Biochemist: How does a small protein grip a site where arginines and lysines lie among prolines, leucines and a tryptophan? That mix of positive charge and nonpolar surface belongs to a cysteine methyltransferase from Microbulbifer.

The target sequence, possibly one domain, is MRKIKSEANDATSRICLALAQVPSGRVVTYGRLAELAGLPRAARLVGQTLRKLPKDTSLPWHRVLNAQGKISLPQPGAQRQIKRLEAEGITLMNGKVDLGIYLWPQEKEL

The starting minibinder, 77 residues long, is MSEEEVKEIWESWVNFSKDIIKEYEEAEKAGEATEEDIIEYKKARELLNLLETMEITEKNLKKLFEKMEEFGFNIQQ

This is the structural model for those sequences.
Amino acid sequence: MRKIKSEANDATSRICLALAQVPSGRVVTYGRLAELAGLPRAARLVGQTLRKLPKDTSLPWHRVLNAQGKISLPQPGAQRQIKRLEAEGITLMNGKVDLGIYLWPQEKEL
Amino acid sequence: MSEEEVKEIWESWVNFSKDIIKEYEEAEKAGEATEEDIIEYKKARELLNLLETMEITEKNLKKLFEKMEEFGFNIQQ
């Protein structure tokens, strides 16, 4: 029991630390964020973790998109995410962010 | 809220619930479902049943908003 809770807290901390590093004007997918947190193939865990963040968090949750570059939040949260992305200069076209432009990090940035 | 706005939010919650259910079913089939996946699946199933059986009204949307909060389906980020 205690060992399992410690491992879950470690995963949450890793995900939040990785999320904090995503630069303004850039995005990650759930899967990419899981990789950056050292938790490959844990995209669902990332999503579960992000849904539990405090409503007043300063972490850039809005910079996380699904693998298609789309917002997966239900309304009204989806509209709030769009506004935050647009405020950072990220353009959505037909509800999608161009991951070829905005996905962080790109190969060249490593 | 207008009737159109209520319906749009209602439908987005239906789709959200269905996405969680689909992700769980894929994880279960792959033998990868976790205890947290099971908990979220049961919550999404209950929410979807309510969305499919309740009348689409602003009053009921507000009741279901409270259910979303209780379930930890944070929709205000």

Structural biologist: Nothing here is measured: the structures and the effects on binding are all computed. Each step edits the best design so far, the incumbent, and is compared with it.

Biochemist: If S12Q, E23Q, E69D and Q77V were the only differences from the start, would binding remain the same?

Structural biologist: No, it is predicted to decrease, so the start stays. In helix 1, Q12 loses serine's hydrogen bond to the target's Q75 backbone. In helix 3, the shorter D69 loses the salt bridge to target K55. These losses may outweigh Q23 settling against target R44 and the terminal V77 making broader contact around target W61.

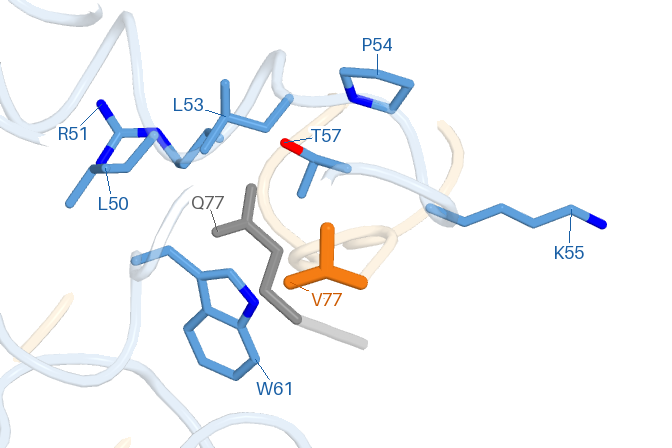
Q77V near target L53, K55 and W61, with the old side chain gray, the new orange and the target's residues blue. Dashes in these pictures mark polar contacts in a single prediction; the text goes by what most predictions agree on, which may be fewer bonds.

Biochemist: Tell me whether E32D, D37E, E69L and Q77F raise, lower or preserve binding.

Structural biologist: They lower predicted binding sharply and are dropped. Loop residue D32 and helix 2's E37 both pair with target R44, and F77 lies against target W61. But L69 cannot form a salt bridge with target K55, and binder positions 36, 37 and 40 lose their hold on target Q48.

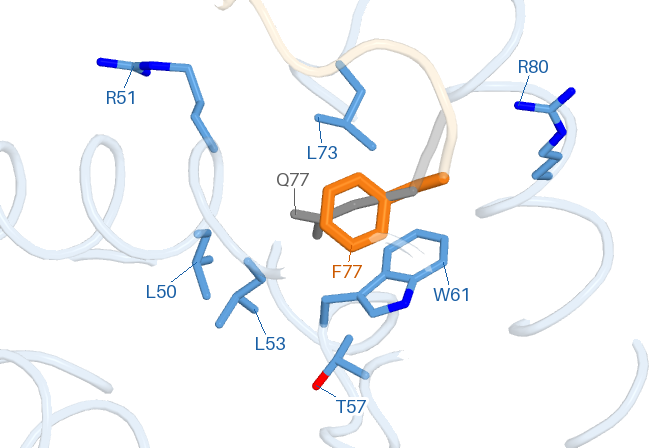
Q77F with target L53, T57, W61 and R80.

Biochemist: A colleague thinks N15D, E36P, I75L and Q76H would weaken binding. Is that true?

Structural biologist: No, the variant is predicted to bind more strongly and becomes the incumbent. In the tail loop, I75 only grazes target G77, whereas L75 nestles against target R51, L73 and P74. Position 76 moves from target R80 to W61 and L73. This packing may outweigh the salt bridge to target K52 that P36 gives up, while D15 makes no lasting contact. No single edit can take the credit.

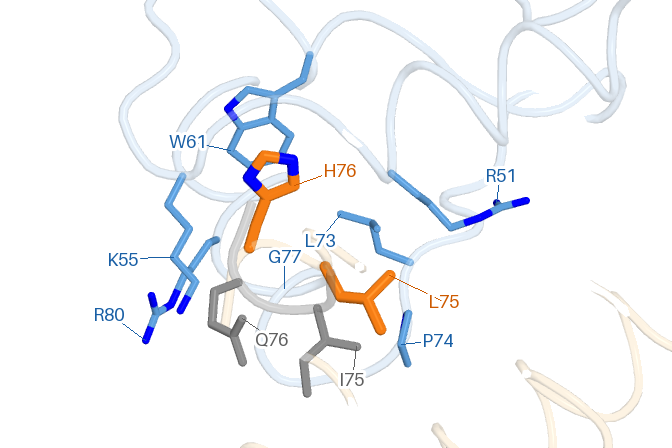
I75L and Q76H with target R51, W61, L73 and P74.

Biochemist: Hypothetically, would I38L and K59E make this binder worse or better?

Structural biologist: Neither, by prediction, so the incumbent stays. These positions, in helices 2 and 3, make no sustained contact with the target before or after.

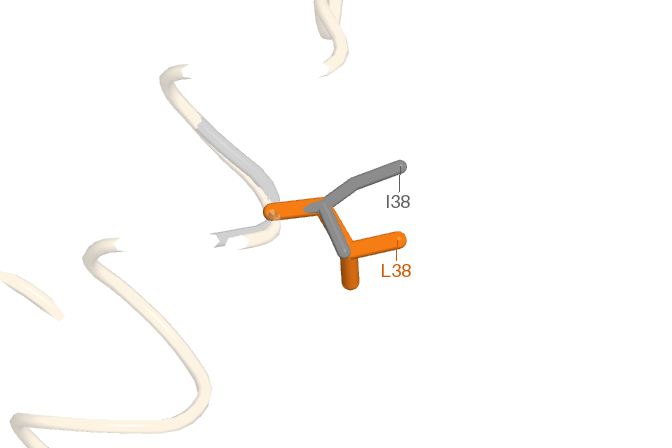
I38L, with no target residue near enough to draw.

Biochemist: With E8L, I9E, D37Q and N74E, would binding stay the same?

Structural biologist: No, it is expected to fall steeply, and the edits are discarded. The binder docks differently, with helix 1 positions 8 and 9 leaving target Q75 for the area around L45. Neutral Q37 loses aspartate's links to target R44 and Q48. In the tail, E74 rests against target S72, without asparagine's hydrogen bonds to the target backbone at R51, L53 and P54.

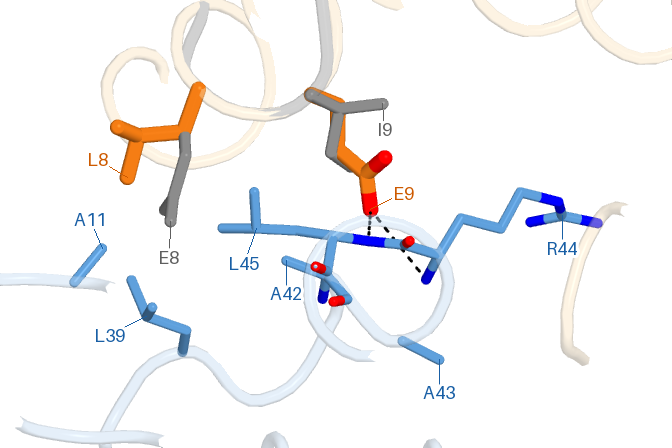
I9E and E8L near target A11, R44 and L45, with the old binder laid onto the new pose.

Biochemist: Do E40S and N74L raise, lower or preserve binding?

Structural biologist: They lower it greatly in the model, so neither is kept. In helix 2, the short, neutral S40 gives up the salt bridge to target R51, and L74 loses the hydrogen bonds to the target backbone. Either loss could be responsible.

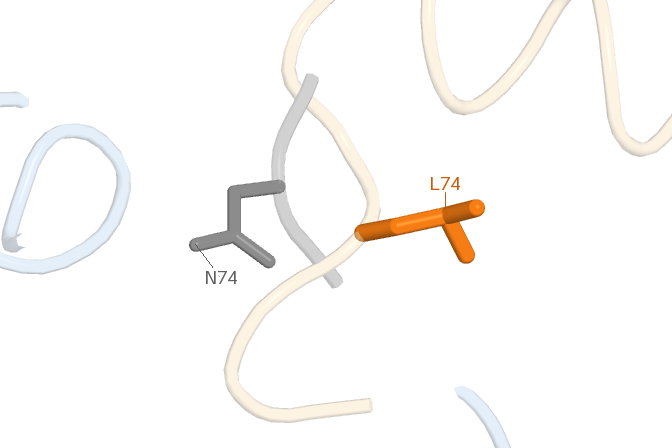
N74L, with the old binder laid onto the new pose and no target residue near enough to draw.

Biochemist: Is my colleague justified in expecting poorer binding from K18E, N74K, L75D and H76S?

Structural biologist: Yes, predicted binding is far poorer, and the incumbent holds. K74 loses the backbone bonds and puts a positive charge beside target K55. D75 trades leucine's packing for a salt bridge with target R80, and S76 leaves target W61 and L73 for K55. Position 18 stays off the interface, so the rearranged tail is the likelier cause.

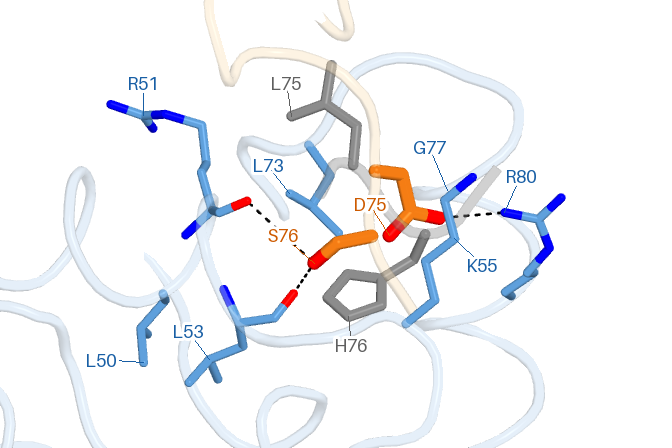
L75D and H76S with target K55, L73, G77 and R80.

Biochemist: Would I38L together with A44L make binding worse or better?

Structural biologist: Better, the model says, and this becomes the incumbent. The contacts don't explain it: neither helix 2 position engages the target, and some packing on target Q48 and L73 is lost. Leucine might firm up the binder's own fold. The earlier neutral result with I38L points toward A44L, but that step also contains K59E.

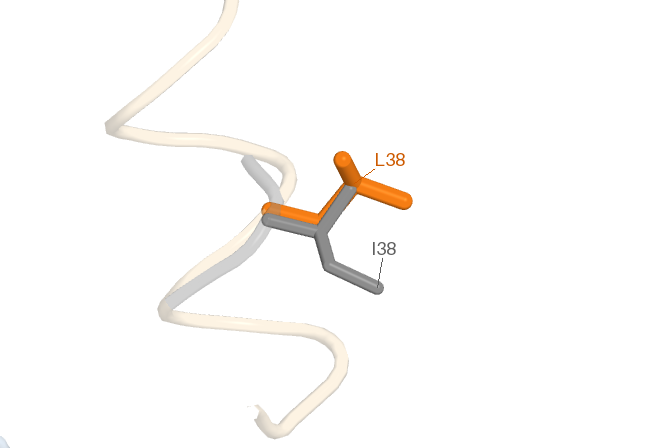
I38L, without any target residue in range.

Biochemist: If only E8L and F73A changed, would binding be unaffected?

Structural biologist: No, computed binding drops heavily, and both are set aside. In the incumbent, E8 just brushes target Q75, and loop residue F73 brushes target R51. The variant cannot be placed reliably, so its contacts are unknown. Perhaps the phenylalanine ring supports the binder's tail.

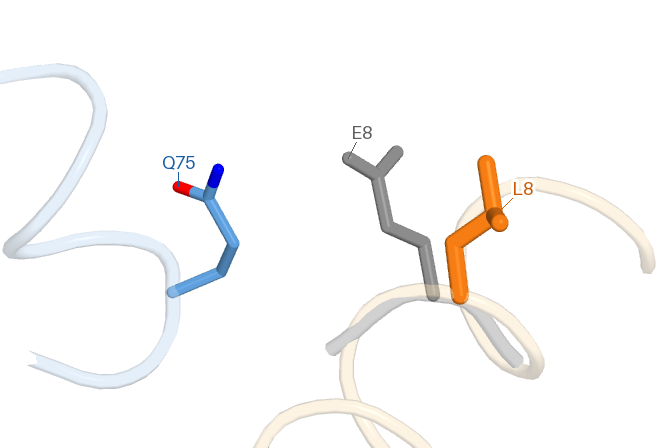
E8L near target Q75, with the variant laid onto the earlier pose.

Biochemist: What about D37E, E40I, G72L and L75W: is binding raised, lowered or preserved?

Structural biologist: Much lowered, by prediction, so the incumbent remains. E37 still reaches target R44 and Q48, but I40 forfeits the salt bridge to target R51. Loop residue L72 gains packing on target R51, L73 and P74, while the bulky W75 leaves target W61 and L73 for P76. Binder N74 also loses its backbone bond to target R51, suggesting a displaced tail.

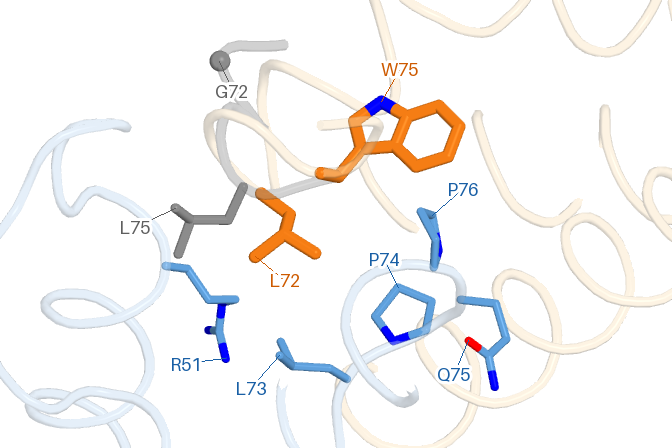
L75W and G72L near target R51, L73, P74 and P76, with the old binder laid onto the new pose.

Biochemist: My colleague suspects that D15N, E52K, F65M and L75G weaken binding. Your opinion?

Structural biologist: The prediction agrees, and they are not kept. G75 makes a backbone hydrogen bond to target R80 but has no side chain to cover target W61 and L73, a plausible cost. Binder positions 15 and 52 remain off the interface, and helix 3's position 65 skims target P76 either way.

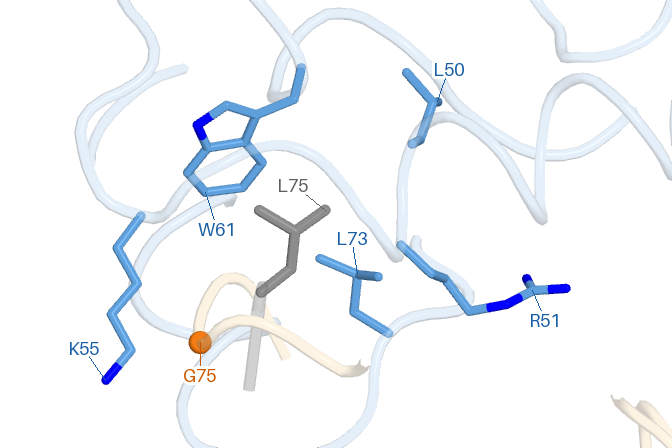
L75G with target R51, W61 and L73.

Biochemist: Suppose the edits are E32F, E69H, N74E and L75Y. Worse or better?

Structural biologist: Far worse in the model, so nothing carries forward. F32 keeps its backbone bond to target R44, and Y75 finds packing on target R51, L73 and P74. However, H69 loses the salt bridge to target K55, and E74, though still bonded through its backbone to target R51, loses the bonds to target K52 and L53. Unlike asparagine's amide, a carboxylate cannot donate hydrogen bonds, which may matter here.

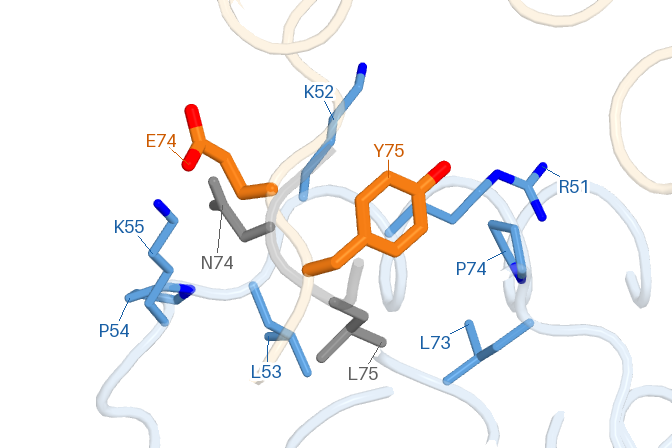
L75Y and N74E with target R51, K52, L73 and P74.

Biochemist: Would binding remain the same with just E8I and E32R?

Structural biologist: No, it is predicted to decrease, and the incumbent stands. I8 loses a faint contact with target Q75. R32 retains the backbone bond to target R44 but brings like charges together, and probably repels it.

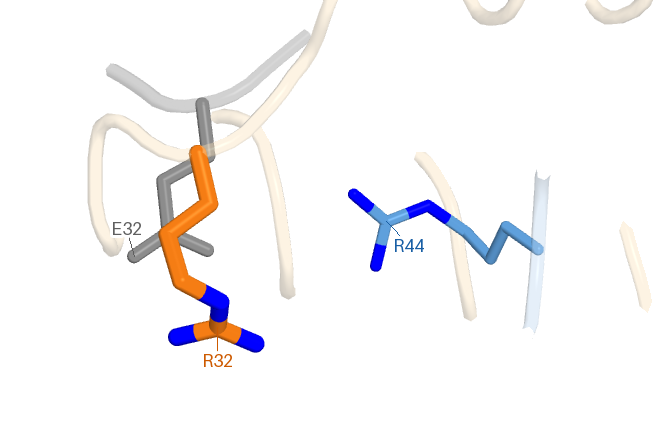
E32R beside target R44.

Biochemist: Tell me whether F65M, N74G, L75G and H76S raise, lower or preserve binding.

Structural biologist: They lower modelled binding and are dropped. The glycines surrender N74's hydrogen bonds and L75's packing, and M65 drifts from target P76. S76 forms a backbone bond with target L53, which may partly compensate.

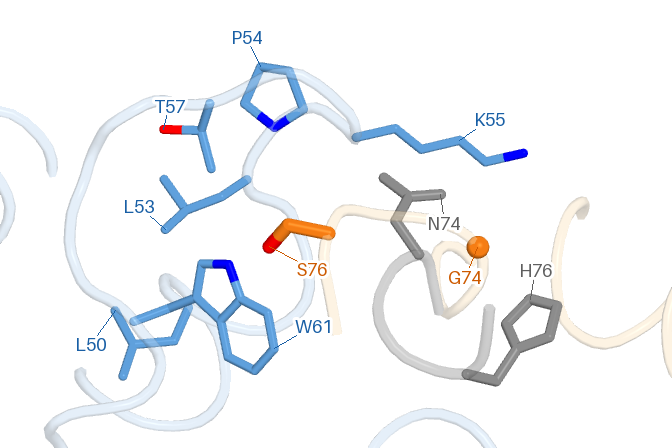
H76S and N74G near target L53 and K55, with the old binder laid onto the new pose.

Biochemist: Would F16I, I20E, E32Y and E40W give poorer binding, as my colleague believes?

Structural biologist: Yes, much poorer by prediction, so the incumbent stays. No trustworthy pose emerges. The edits remove helix 1's F16 ring from target R51 and P74, put a charge at nonpolar I20, and replace two acids, including E40, the partner of target R51. Their shares cannot be separated.

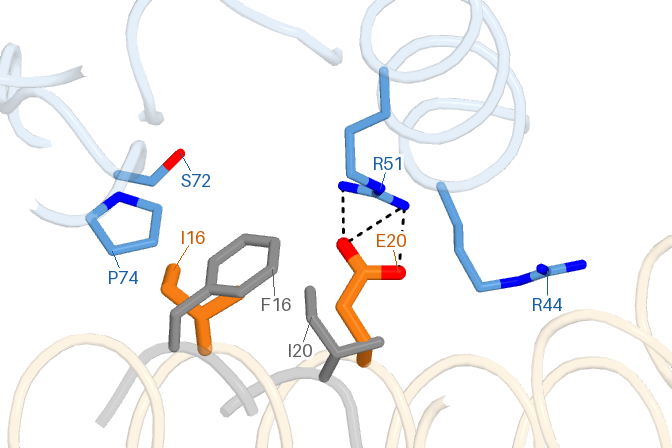
F16I and I20E with target R44, R51 and P74.

Biochemist: Hypothetically, would S12E and W13Y make binding worse or better?

Structural biologist: Neither: computed binding is comparable, and the incumbent is retained. Both new residues still lie against target P74 and hydrogen-bond to the target's Q75 backbone. This part of helix 1 seems to accept different side chains that preserve those interactions.

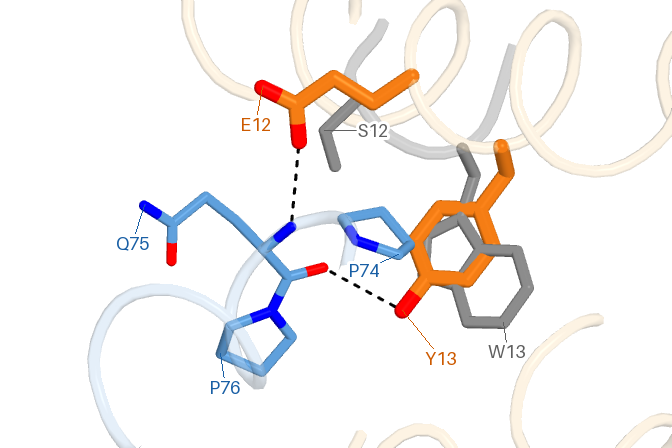
S12E and W13Y with target P74, Q75 and P76.

Biochemist: If L38Y and H76S were the only differences, would binding hold steady?

Structural biologist: No, a large decrease is predicted, and neither is adopted. The contacts offer little explanation: L38 is off the interface, H76 only grazes target Q75, P76 and G77, and the variant's placement is uncertain. Tyrosine might disturb the binder's internal packing.

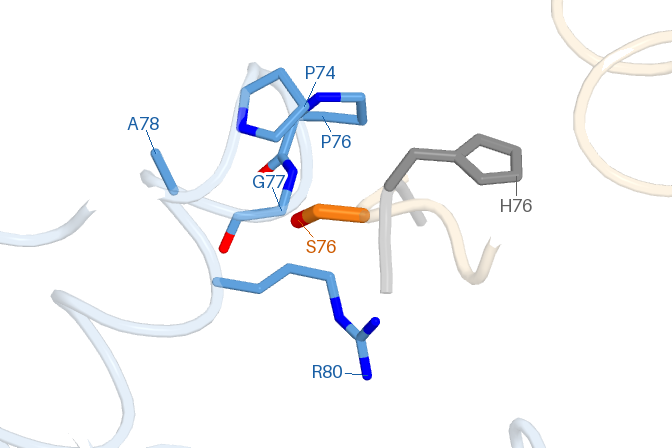
H76S near target P76, G77 and R80, with the variant laid onto the earlier pose.

Biochemist: Do S12Y and D37H raise, lower or preserve binding?

Structural biologist: They lower expected binding severely and are rejected. With no dependable pose, I can only infer that tyrosine crowds serine's place by target P74 and Q75, or that histidine fails to replace aspartate's charge at target R44.

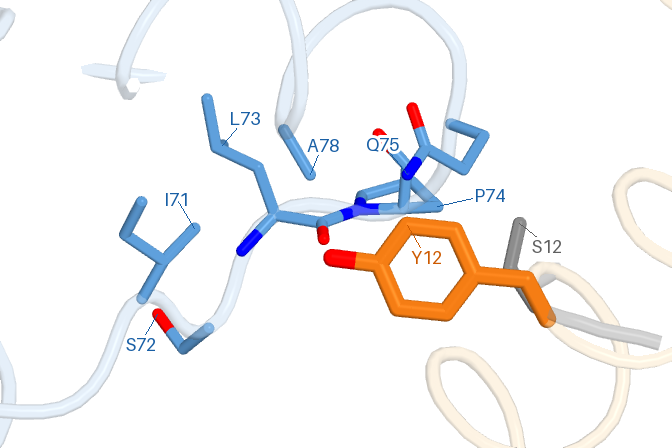
S12Y near target P74 and Q75, with the variant laid onto the earlier pose.

Biochemist: Which design is best overall?

Structural biologist: The one carrying N15D, E36P, I38L, A44L, I75L and Q76H. It is predicted to bind far better than the start, with a confidently modelled interface.

Its sequence is MSEEEVKEIWESWVDFSKDIIKEYEEAEKAGEATEPDLIEYKKLRELLNLLETMEITEKNLKKLFEKMEEFGFNLHQ

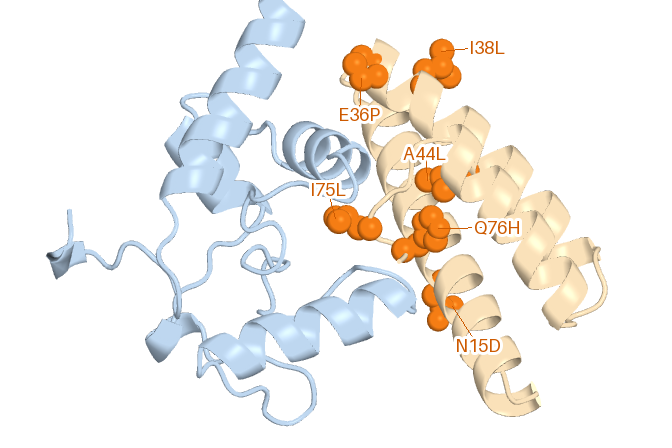
The whole final complex, target pale blue and binder pale orange, with side chains that differ from the start as orange spheres.

Biochemist: So what does this target want from a binder?

Structural biologist: The predictions favor acids placed to meet its positive charges: binder D37 for target R44, with a hydrogen bond to Q48, E40 for target R51, and the long E69 for target K55. In helix 1, they favor nonpolar I9 and aromatic F16 against the target's P74 and Q75 stretch, with serine and tryptophan, or glutamate and tyrosine, at 12 and 13 to bond to its backbone. In the tail, they favor N74's amide against the target backbone and L75's hydrophobic side chain on target W61 and L73. Leucines at binder positions 38 and 44 may help indirectly.

They disfavor positive charge at binder positions 32 and 74, loss of the paired acids, and replacement of N74 or L75, whether with something smaller, bulkier or charged. Because the edits come in groups, each of these preferences remains an inference.